Interviewer: The target is a nuclease A inhibitor family protein from Adhaeribacter.

Its sequence is: MENTLDKLKKASEDLMFLSESDYPFETVSFPAEKLRNLEEENLKQALNLPAETTIEKQDLTYFLRNQTRDLPEYSDEEKALAQRFQELEKVLMQELQNVTVFRVGQTQVDAYILGKMVDGNIGGLKTRLIET

The starting minibinder is: HLSPEEREEEIKYLFREGADPRLVRRLRAALEAGDGAAAIETARILNREYPGEFEETIDRLLAPFQ

In silico complex, binder last:
């Protein structure tokens, strides 16, 4: 039986989150003792971040809005990429309860797509984006 | 007309404010090449997909081809 992180790794394999610079996805997970819930202070502690660190929440659909977009002007390759991201979003929604995106920092933003997995632990995907 | 530095700042604004990076890269390439037709077509797509969001920035970028 394939576990949640394996499903996420397959769905995100070879994808790059597109921003000013492109970055791959990697799986992340936290044992319950390290991150019991997604309250901001608990997340900062689990990520070893200073208390004053900026974290902004974002809906998953909004976060992926540009990657999932399919336009008539796109090439076949670009359309296939959009379909890959549409499938990624579907898998994330299926595998993670209450999935939310946490944007950490400014300019070089670490983005954590997190939710509760079937095993009770919090997990998901991490990527990075540039907003200069 | 924008200076090259001002043009780059408007392009960075599009990236920062969440315009589709594939479209922004296409627009930047068209502007750098002086390809007014490609720039206008890309701008049309951006304004269609982000109605009301980037029109002033796009107008400033397209001014040389107006």
């Amino acid at each position: 039986m394939e576990n949640t992180l394996d499903k996420l790794k397959k769905a995100s394999e070879d994808l790059m989150f597109l921003s000013e610079s492109d970055y791959p996805f990697e799986t992340v997970s936290f044992p319950a003792e390290k991150l019991r819930n997604l309250e901001e202070e608990n997340l900062k502690q689990a990520l070893n971040l200073p208390a004053e660190t900026t974290i902004e929440k974002q809906d998953l659909t909004y976060f992926l809005r540009n990657q999932t977009r399919d336009l008539p002007e796109y090439s076949d390759e670009e359309k296939a990429l959009a379909q890959r991201f549409q499938e990624l979003e579907k898998v994330l929604m299926q595998e993670l309860q209450n999935v939310t995106v946490f944007r950490v920092g400014q300019t070089q933003v670490d983005a954590y797509i997190l939710g509760k997995m079937v095993d009770g632990n919090i997990g998901g995907l991490k990527t990075r984006l540039i907003e200069t | 007309h924008l200076s090259p530095e001002e043009r780059e700042e408007e392009i960075k604004y599009l990236f920062r404010e969440g315009a589709d990076p594939r479209l922004v890269r296409r627009l930047r390439a068209a502007l750098e090449a002086g390809d007014g037709a490609a720039a206008i077509e890309t701008a049309r797509i951006l304004n269609r997909e982000y109605p009301g969001e980037f029109e002033e920035t796009i107008d400033r970028l397209l001014a040389p081809f107006q």

Designer: All structures here are modelled, and all binding effects are predicted from them rather than measured.

Interviewer: What does E49V do to the binder?

Designer: Predicted affinity rises, and this mutant becomes the parent for further mutations. In binder helix 3, glutamate forms a salt bridge with target R69 and rests against L71. Valine gives up the bridge and packs against both, which suggests that nonpolar contact is worth more here than the charge pair.

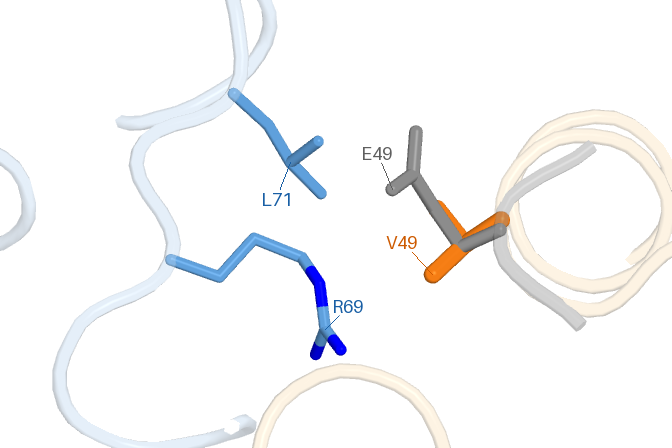
E49V beside target R69 and L71, with the old side chain gray, the new one orange and target residues blue. Dashes in these pictures mark polar contacts in a single prediction; only those that persist from model to model count as bonds in the text.

Interviewer: What about K12N together with P21W?

Designer: Predicted affinity falls sharply, so the parent stays. Binder P21, in helix 2, nestles against target L18, S19 and N66, whereas tryptophan keeps only L18. Binder position 12, in helix 1, only grazes the target before and after. A poor fit for the bulky ring is the likelier cause, though the mutations are not separated.

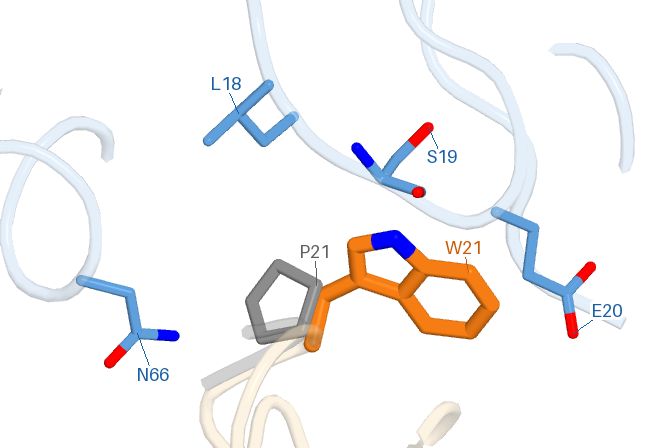
P21W with target L18, S19, E20 and N66.

Interviewer: How does the mutant with Y13A and R22I fare?

Designer: It is predicted to bind better, and both mutations carry forward. In helix 2, isoleucine loses arginine's hydrogen bond to the backbone of target N66, but keeps the packing against L18 and Y74 and adds E78. Binder R26 also gains a hydrogen bond to the backbone of target E73. Position 13, in helix 1, has no lasting target contact either way, yet could contribute indirectly.

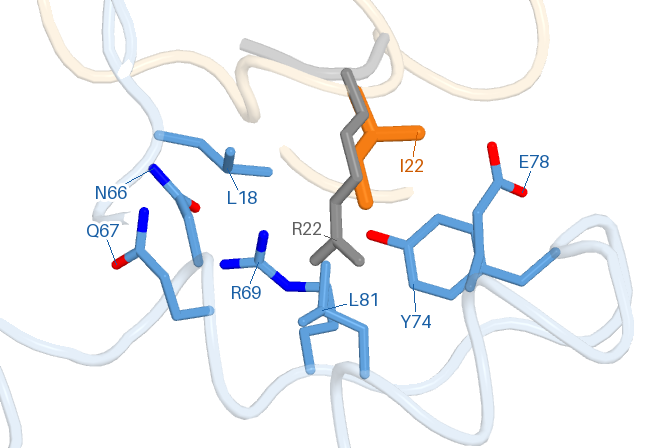
R22I among target L18, N66, Y74, E78 and their neighbors.

Interviewer: And if position 49 changes again, with V49Y?

Designer: That is expected to hurt, so valine stays. Tyrosine still touches target L71 and reaches E73 with a hydrogen bond, but leaves R69. Elsewhere, binder D20 shifts its packing from target N66 to Y74, and binder I22 loses target L18. The larger ring may push the binder out of its favored seating.

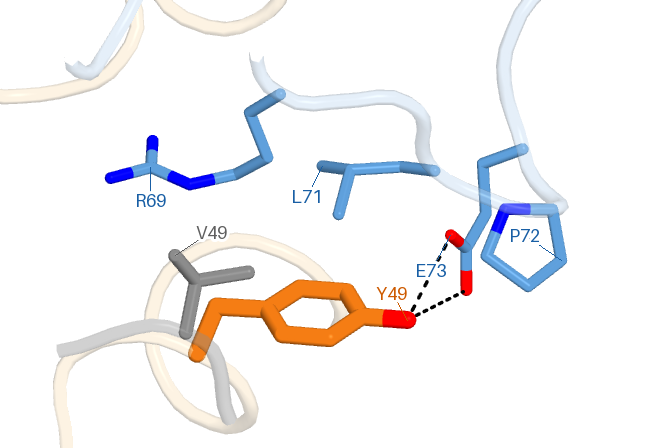
V49Y near target R69, L71, P72 and E73.

Interviewer: What happens with L23F, I40R, Y50N and I58L combined?

Designer: Predicted affinity is higher, making this the new parent. In helix 2, leucine only brushes target L71 and Y74, while phenylalanine lies against both and against E73. Y50N removes a binder loop's hydrogen bonds to target N66 and R69, and binder D20 and P21 lose some packing. Positions 40 and 58, in helices 3 and 4, make no steady contact. The ring plausibly outweighs the losses, but the gain belongs to the whole set.

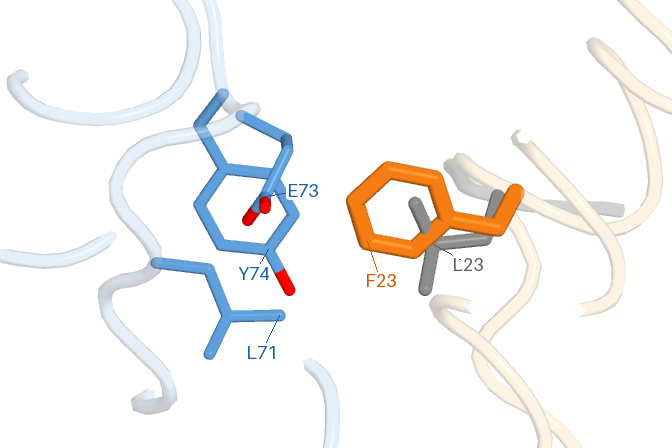
L23F with target L71, E73 and Y74.

Interviewer: What is the effect of G18A?

Designer: The mutant is predicted to bind worse and is set aside. This binder loop residue hydrogen-bonds through its backbone to target N66 in both versions, so the contacts don't explain the drop. Glycine may allow a loop shape or close approach that a methyl group hinders.

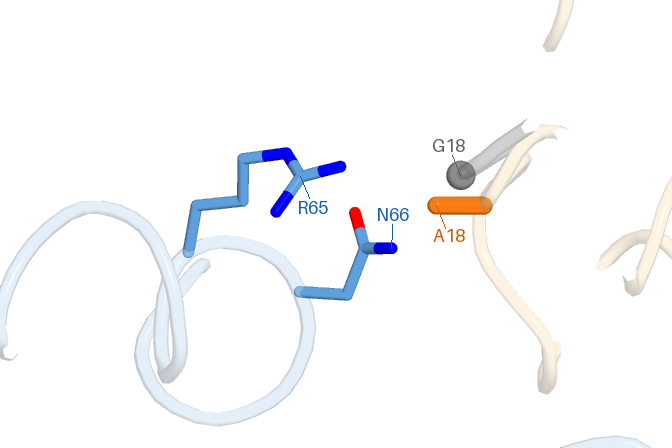
G18A next to target R65 and N66.

Interviewer: And D20A, in the same loop?

Designer: Predicted affinity falls, and aspartate is retained. Binder D20 forms a salt bridge with target R69, and both hydrogen-bonds to and leans on Y74. Alanine merely skims target N66 and R69. Binder K12 gains contact with target E20, but that apparently cannot replace a well-placed carboxylate.

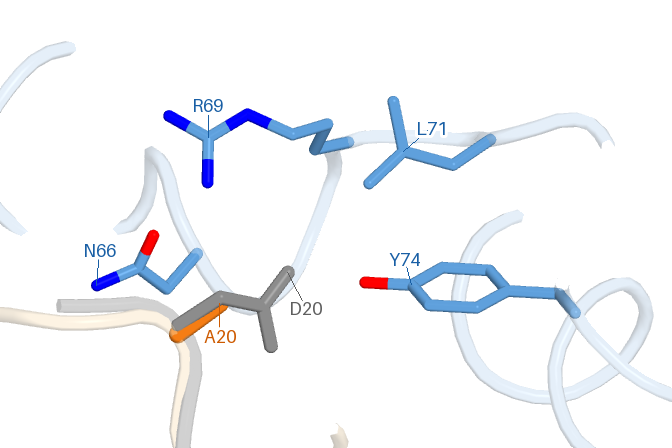
D20A with target N66, R69, L71 and Y74.

Interviewer: How does K12L turn out?

Designer: Predicted affinity is about the same, so the parent keeps lysine. Leucine settles against target E20 and T132, which lysine hardly reaches, and binder P21 regains target S19. Extra contact at this spot seems to bring little.

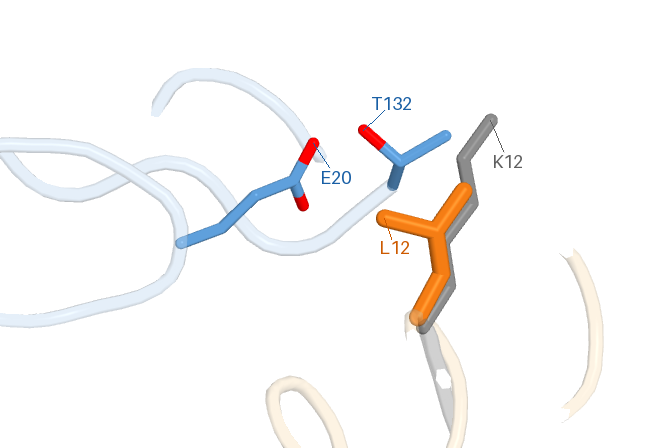
K12L beside target E20 and T132.

Interviewer: What comes of pairing F15V with I22R?

Designer: Predicted affinity is far lower, and neither is kept. In the parent, F15 in helix 1 covers target S19 and E20, while binder I22 sits against target L18, Y74 and E78. The mutant has no reliable modelled placement, so its contacts are unknown. Disturbing both packing sites at once may be too much.

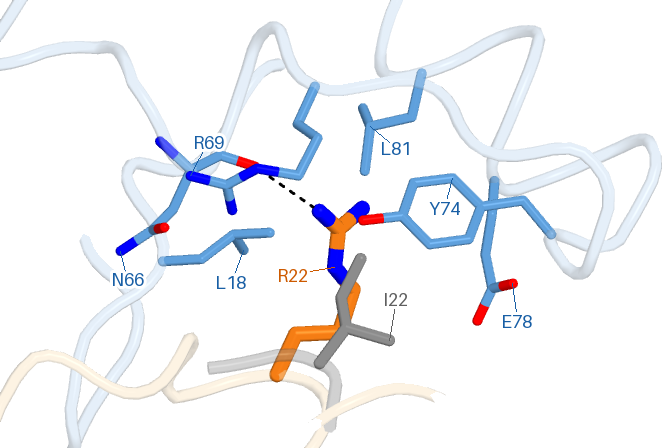
I22R with target L18, N66, R69, Y74, E78 and L81.

Interviewer: What does R16Y do?

Designer: It is expected to hurt, and arginine stays. From helix 1, binder R16 lies against target E131 and hydrogen-bonds to the backbone of T132. Tyrosine keeps the packing but loses the bond, and new contacts from binder K12, P21 and R25 do not compensate. A flexible, positive donor probably suits this acidic end of the target chain.

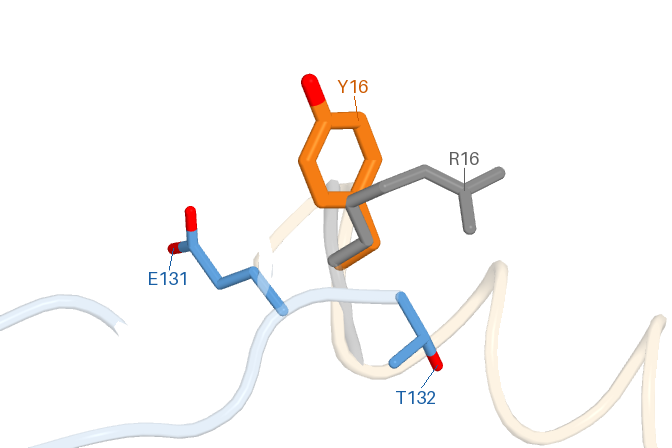
R16Y beside target E131 and T132.

Interviewer: And I45E?

Designer: Predicted affinity falls steeply, leaving the parent unchanged. Binder I45, in helix 3, rests on target E73. Glutamate still touches it, but puts one negative charge beside another, so repulsion is the likely cause. Binder R26 also loses its hydrogen bond to that target residue's backbone.

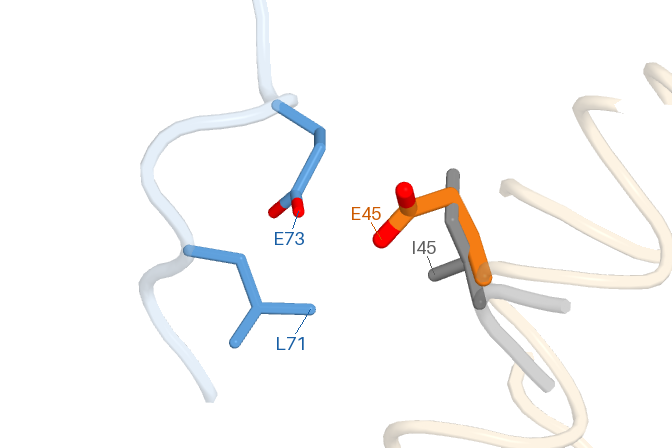
I45E near target L71 and E73.

Interviewer: How about R16K, G18L, F23N and R26Y together?

Designer: This mutant is predicted to bind far worse and is dropped. It cannot be placed on the target with confidence, so I can only say what is at stake. Binder R16 and G18 hydrogen-bond to target T132 and N66, respectively. Binder F23 covers target L71, E73 and Y74, and binder R26, in helix 2, forms a salt bridge with target E78. No single mutation can take the blame.

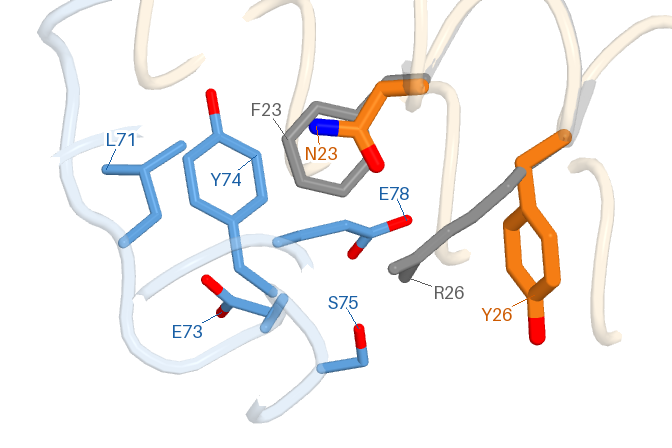
R26Y and F23N laid onto the parent's pose, with target L71, E73, Y74, S75 and E78.

Interviewer: What about G18I, I22V, R25K and R48K?

Designer: Predicted affinity is much lower, so none carries forward. Isoleucine at binder 18 loses the backbone bond to target N66, and valine at 22 no longer reaches target L18. The lysines, in helices 2 and 3, preserve the salt bridges to target D22 and E73, although binder R44 loses its own bridge to E73. Given G18A, the loop mutation is a reasonable suspect, but the others may contribute.

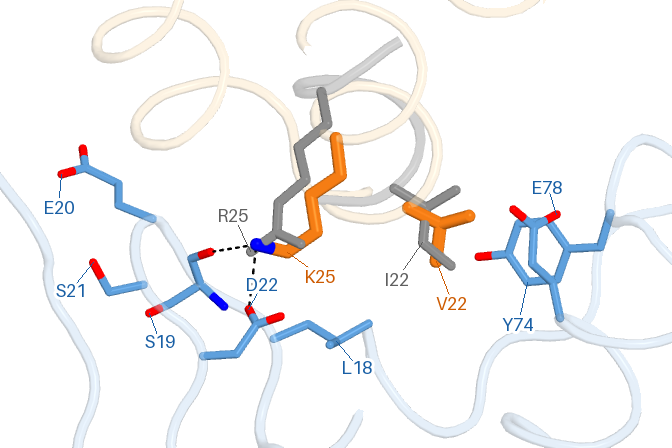
R25K and I22V with target residues including L18, S19, D22, Y74 and E78.

Interviewer: What does F15R do on its own?

Designer: It is expected to hurt a great deal, and phenylalanine remains. Arginine touches target S19 but loses E20, forming no salt bridge despite the opposite charge. The bridge from binder R44 to target E73 also disappears. This stretch of target loop seems to favor a broad, flat ring over a complementary charge.

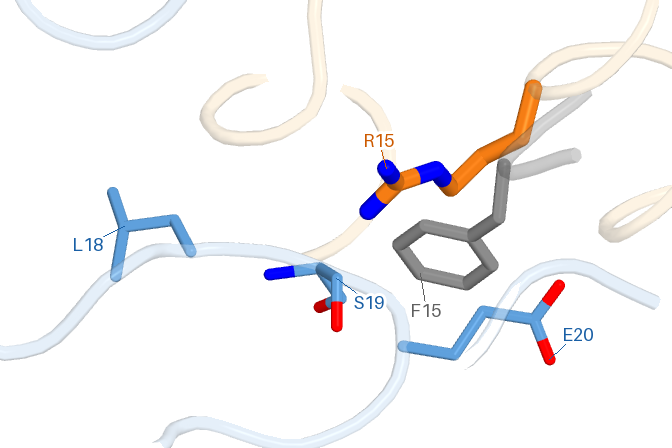
F15R with target L18, S19 and E20.

Interviewer: I22R with F23L restores two starting residues. How does that go?

Designer: Predicted affinity falls, so the parent keeps I22 and F23. Arginine still packs against target L18 and Y74 and adds hydrogen bonds involving N66, Q67, R69 and E78. Leucine, however, makes only glancing contact with target L71 and Y74, and binder R26 loses its bond to the target E73 backbone. For this pair, close packing appears to outweigh added hydrogen bonds.

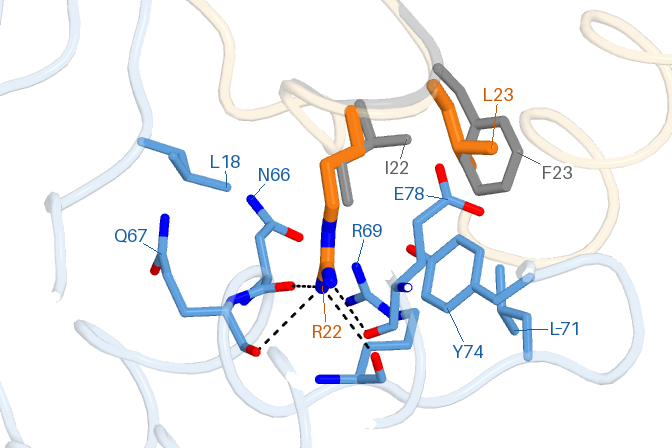
I22R and F23L among target L18, N66, Q67, R69, L71, Y74 and E78.

Interviewer: And the combination of K12A, P21G, F23L and R26L?

Designer: It is predicted to bind much worse and is not kept. Glycine trades proline's packing against target L18 and N66 for a backbone hydrogen bond with N66. Binder L23 misses target E73, and binder L26 touches target E78 without arginine's salt bridge or its bond to E73. Binder A12 gains contact with target E20. The losses along helix 2 probably add up, though their shares are unknown.

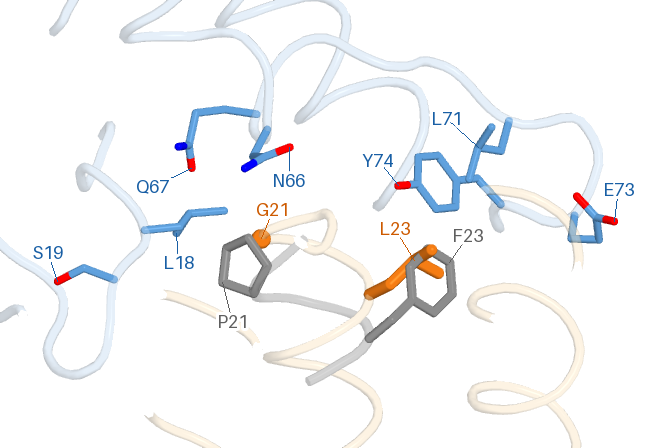
F23L and P21G with target residues including L18, N66, L71, E73 and Y74.

Interviewer: What happens when K12L comes with I45L?

Designer: Predicted affinity is essentially unchanged, and the parent stands. Binder L12 again meets target E20 and T132, and binder L45 rests on target E73 as isoleucine does. Other contacts shift, including loss of the salt bridge from binder R25 to target D22. Since K12L alone is neutral, position 45 seems to accept either nonpolar side chain.

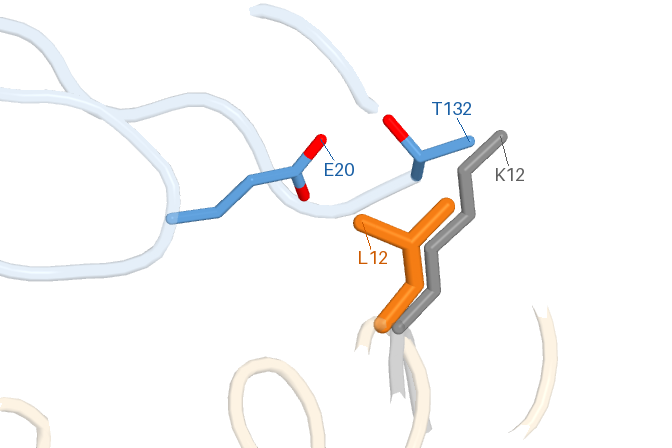
K12L with target E20 and T132.

Interviewer: How does D20E with R26W fare?

Designer: Predicted affinity falls a long way, and both are discarded. The longer glutamate keeps the hydrogen bond to target Y74 and touches N66, but loses the salt bridge to R69. Tryptophan scarcely meets target E73 and E78, where arginine makes a hydrogen bond and a salt bridge. Losing both charge pairs is a plausible cause, though neither mutation is isolated.

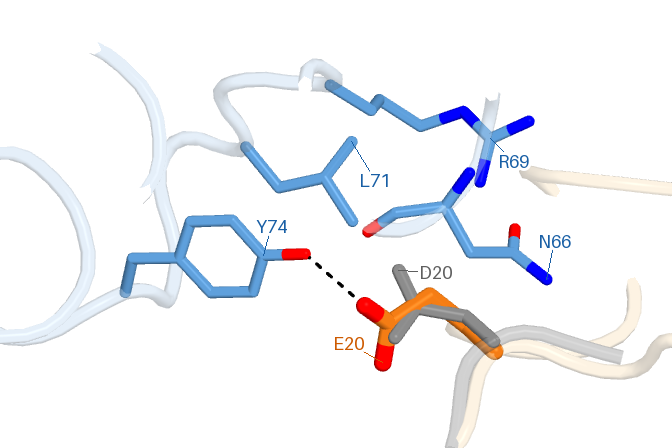
D20E beside target N66, R69, L71 and Y74.

Interviewer: Which design is best overall?

Designer: It is the parent carrying Y13A, R22I, L23F, I40R, E49V, Y50N and I58L. Its predicted affinity is far higher than the starting design's, and its interface is modelled with confidence.

Its sequence is: HLSPEEREEEIKALFREGADPIFVRRLRAALEAGDGAAARETARILNRVNPGEFEETLDRLLAPFQ

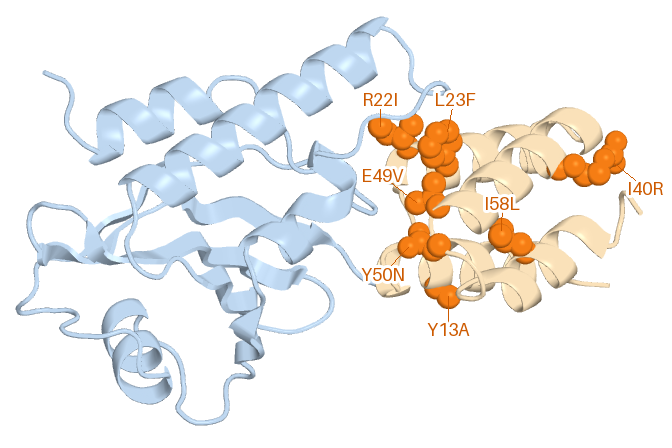
The whole final complex, with the target pale blue, the binder pale orange and side chains that differ from the start as orange spheres.

Interviewer: So what does this target want from a binder?

Designer: The predictions favor nonpolar side chains fitted against the target's loops. That means an aromatic ring at binder 15 over target S19 and E20, and a compact valine at binder 49 against target R69 and L71. Binder P21, I22 and F23 together cover target L18, N66, L71, E73, Y74 and E78, although the evidence for them comes from combined mutations.

Around that packing, they favor precisely placed polar groups: glycine at binder 18 with its backbone bonded to target N66, aspartate at binder 20 for target R69 and Y74, and arginine at binder 16 for target E131 and T132. The best design also meets the target's acidic residues with arginines, pairing binder R25 with target D22, binder R26 with target E78, and binder R44 and R48 with target E73, though none is changed alone. Binder 45 can be isoleucine or leucine, and binder 12 lysine or leucine.

The predictions argue against a negative charge at binder 45, a side chain at 18, tyrosine at 16 or 49, and giving up the ring at 15 or the aspartate at 20. They also caution against trading snug packing for extra hydrogen bonds.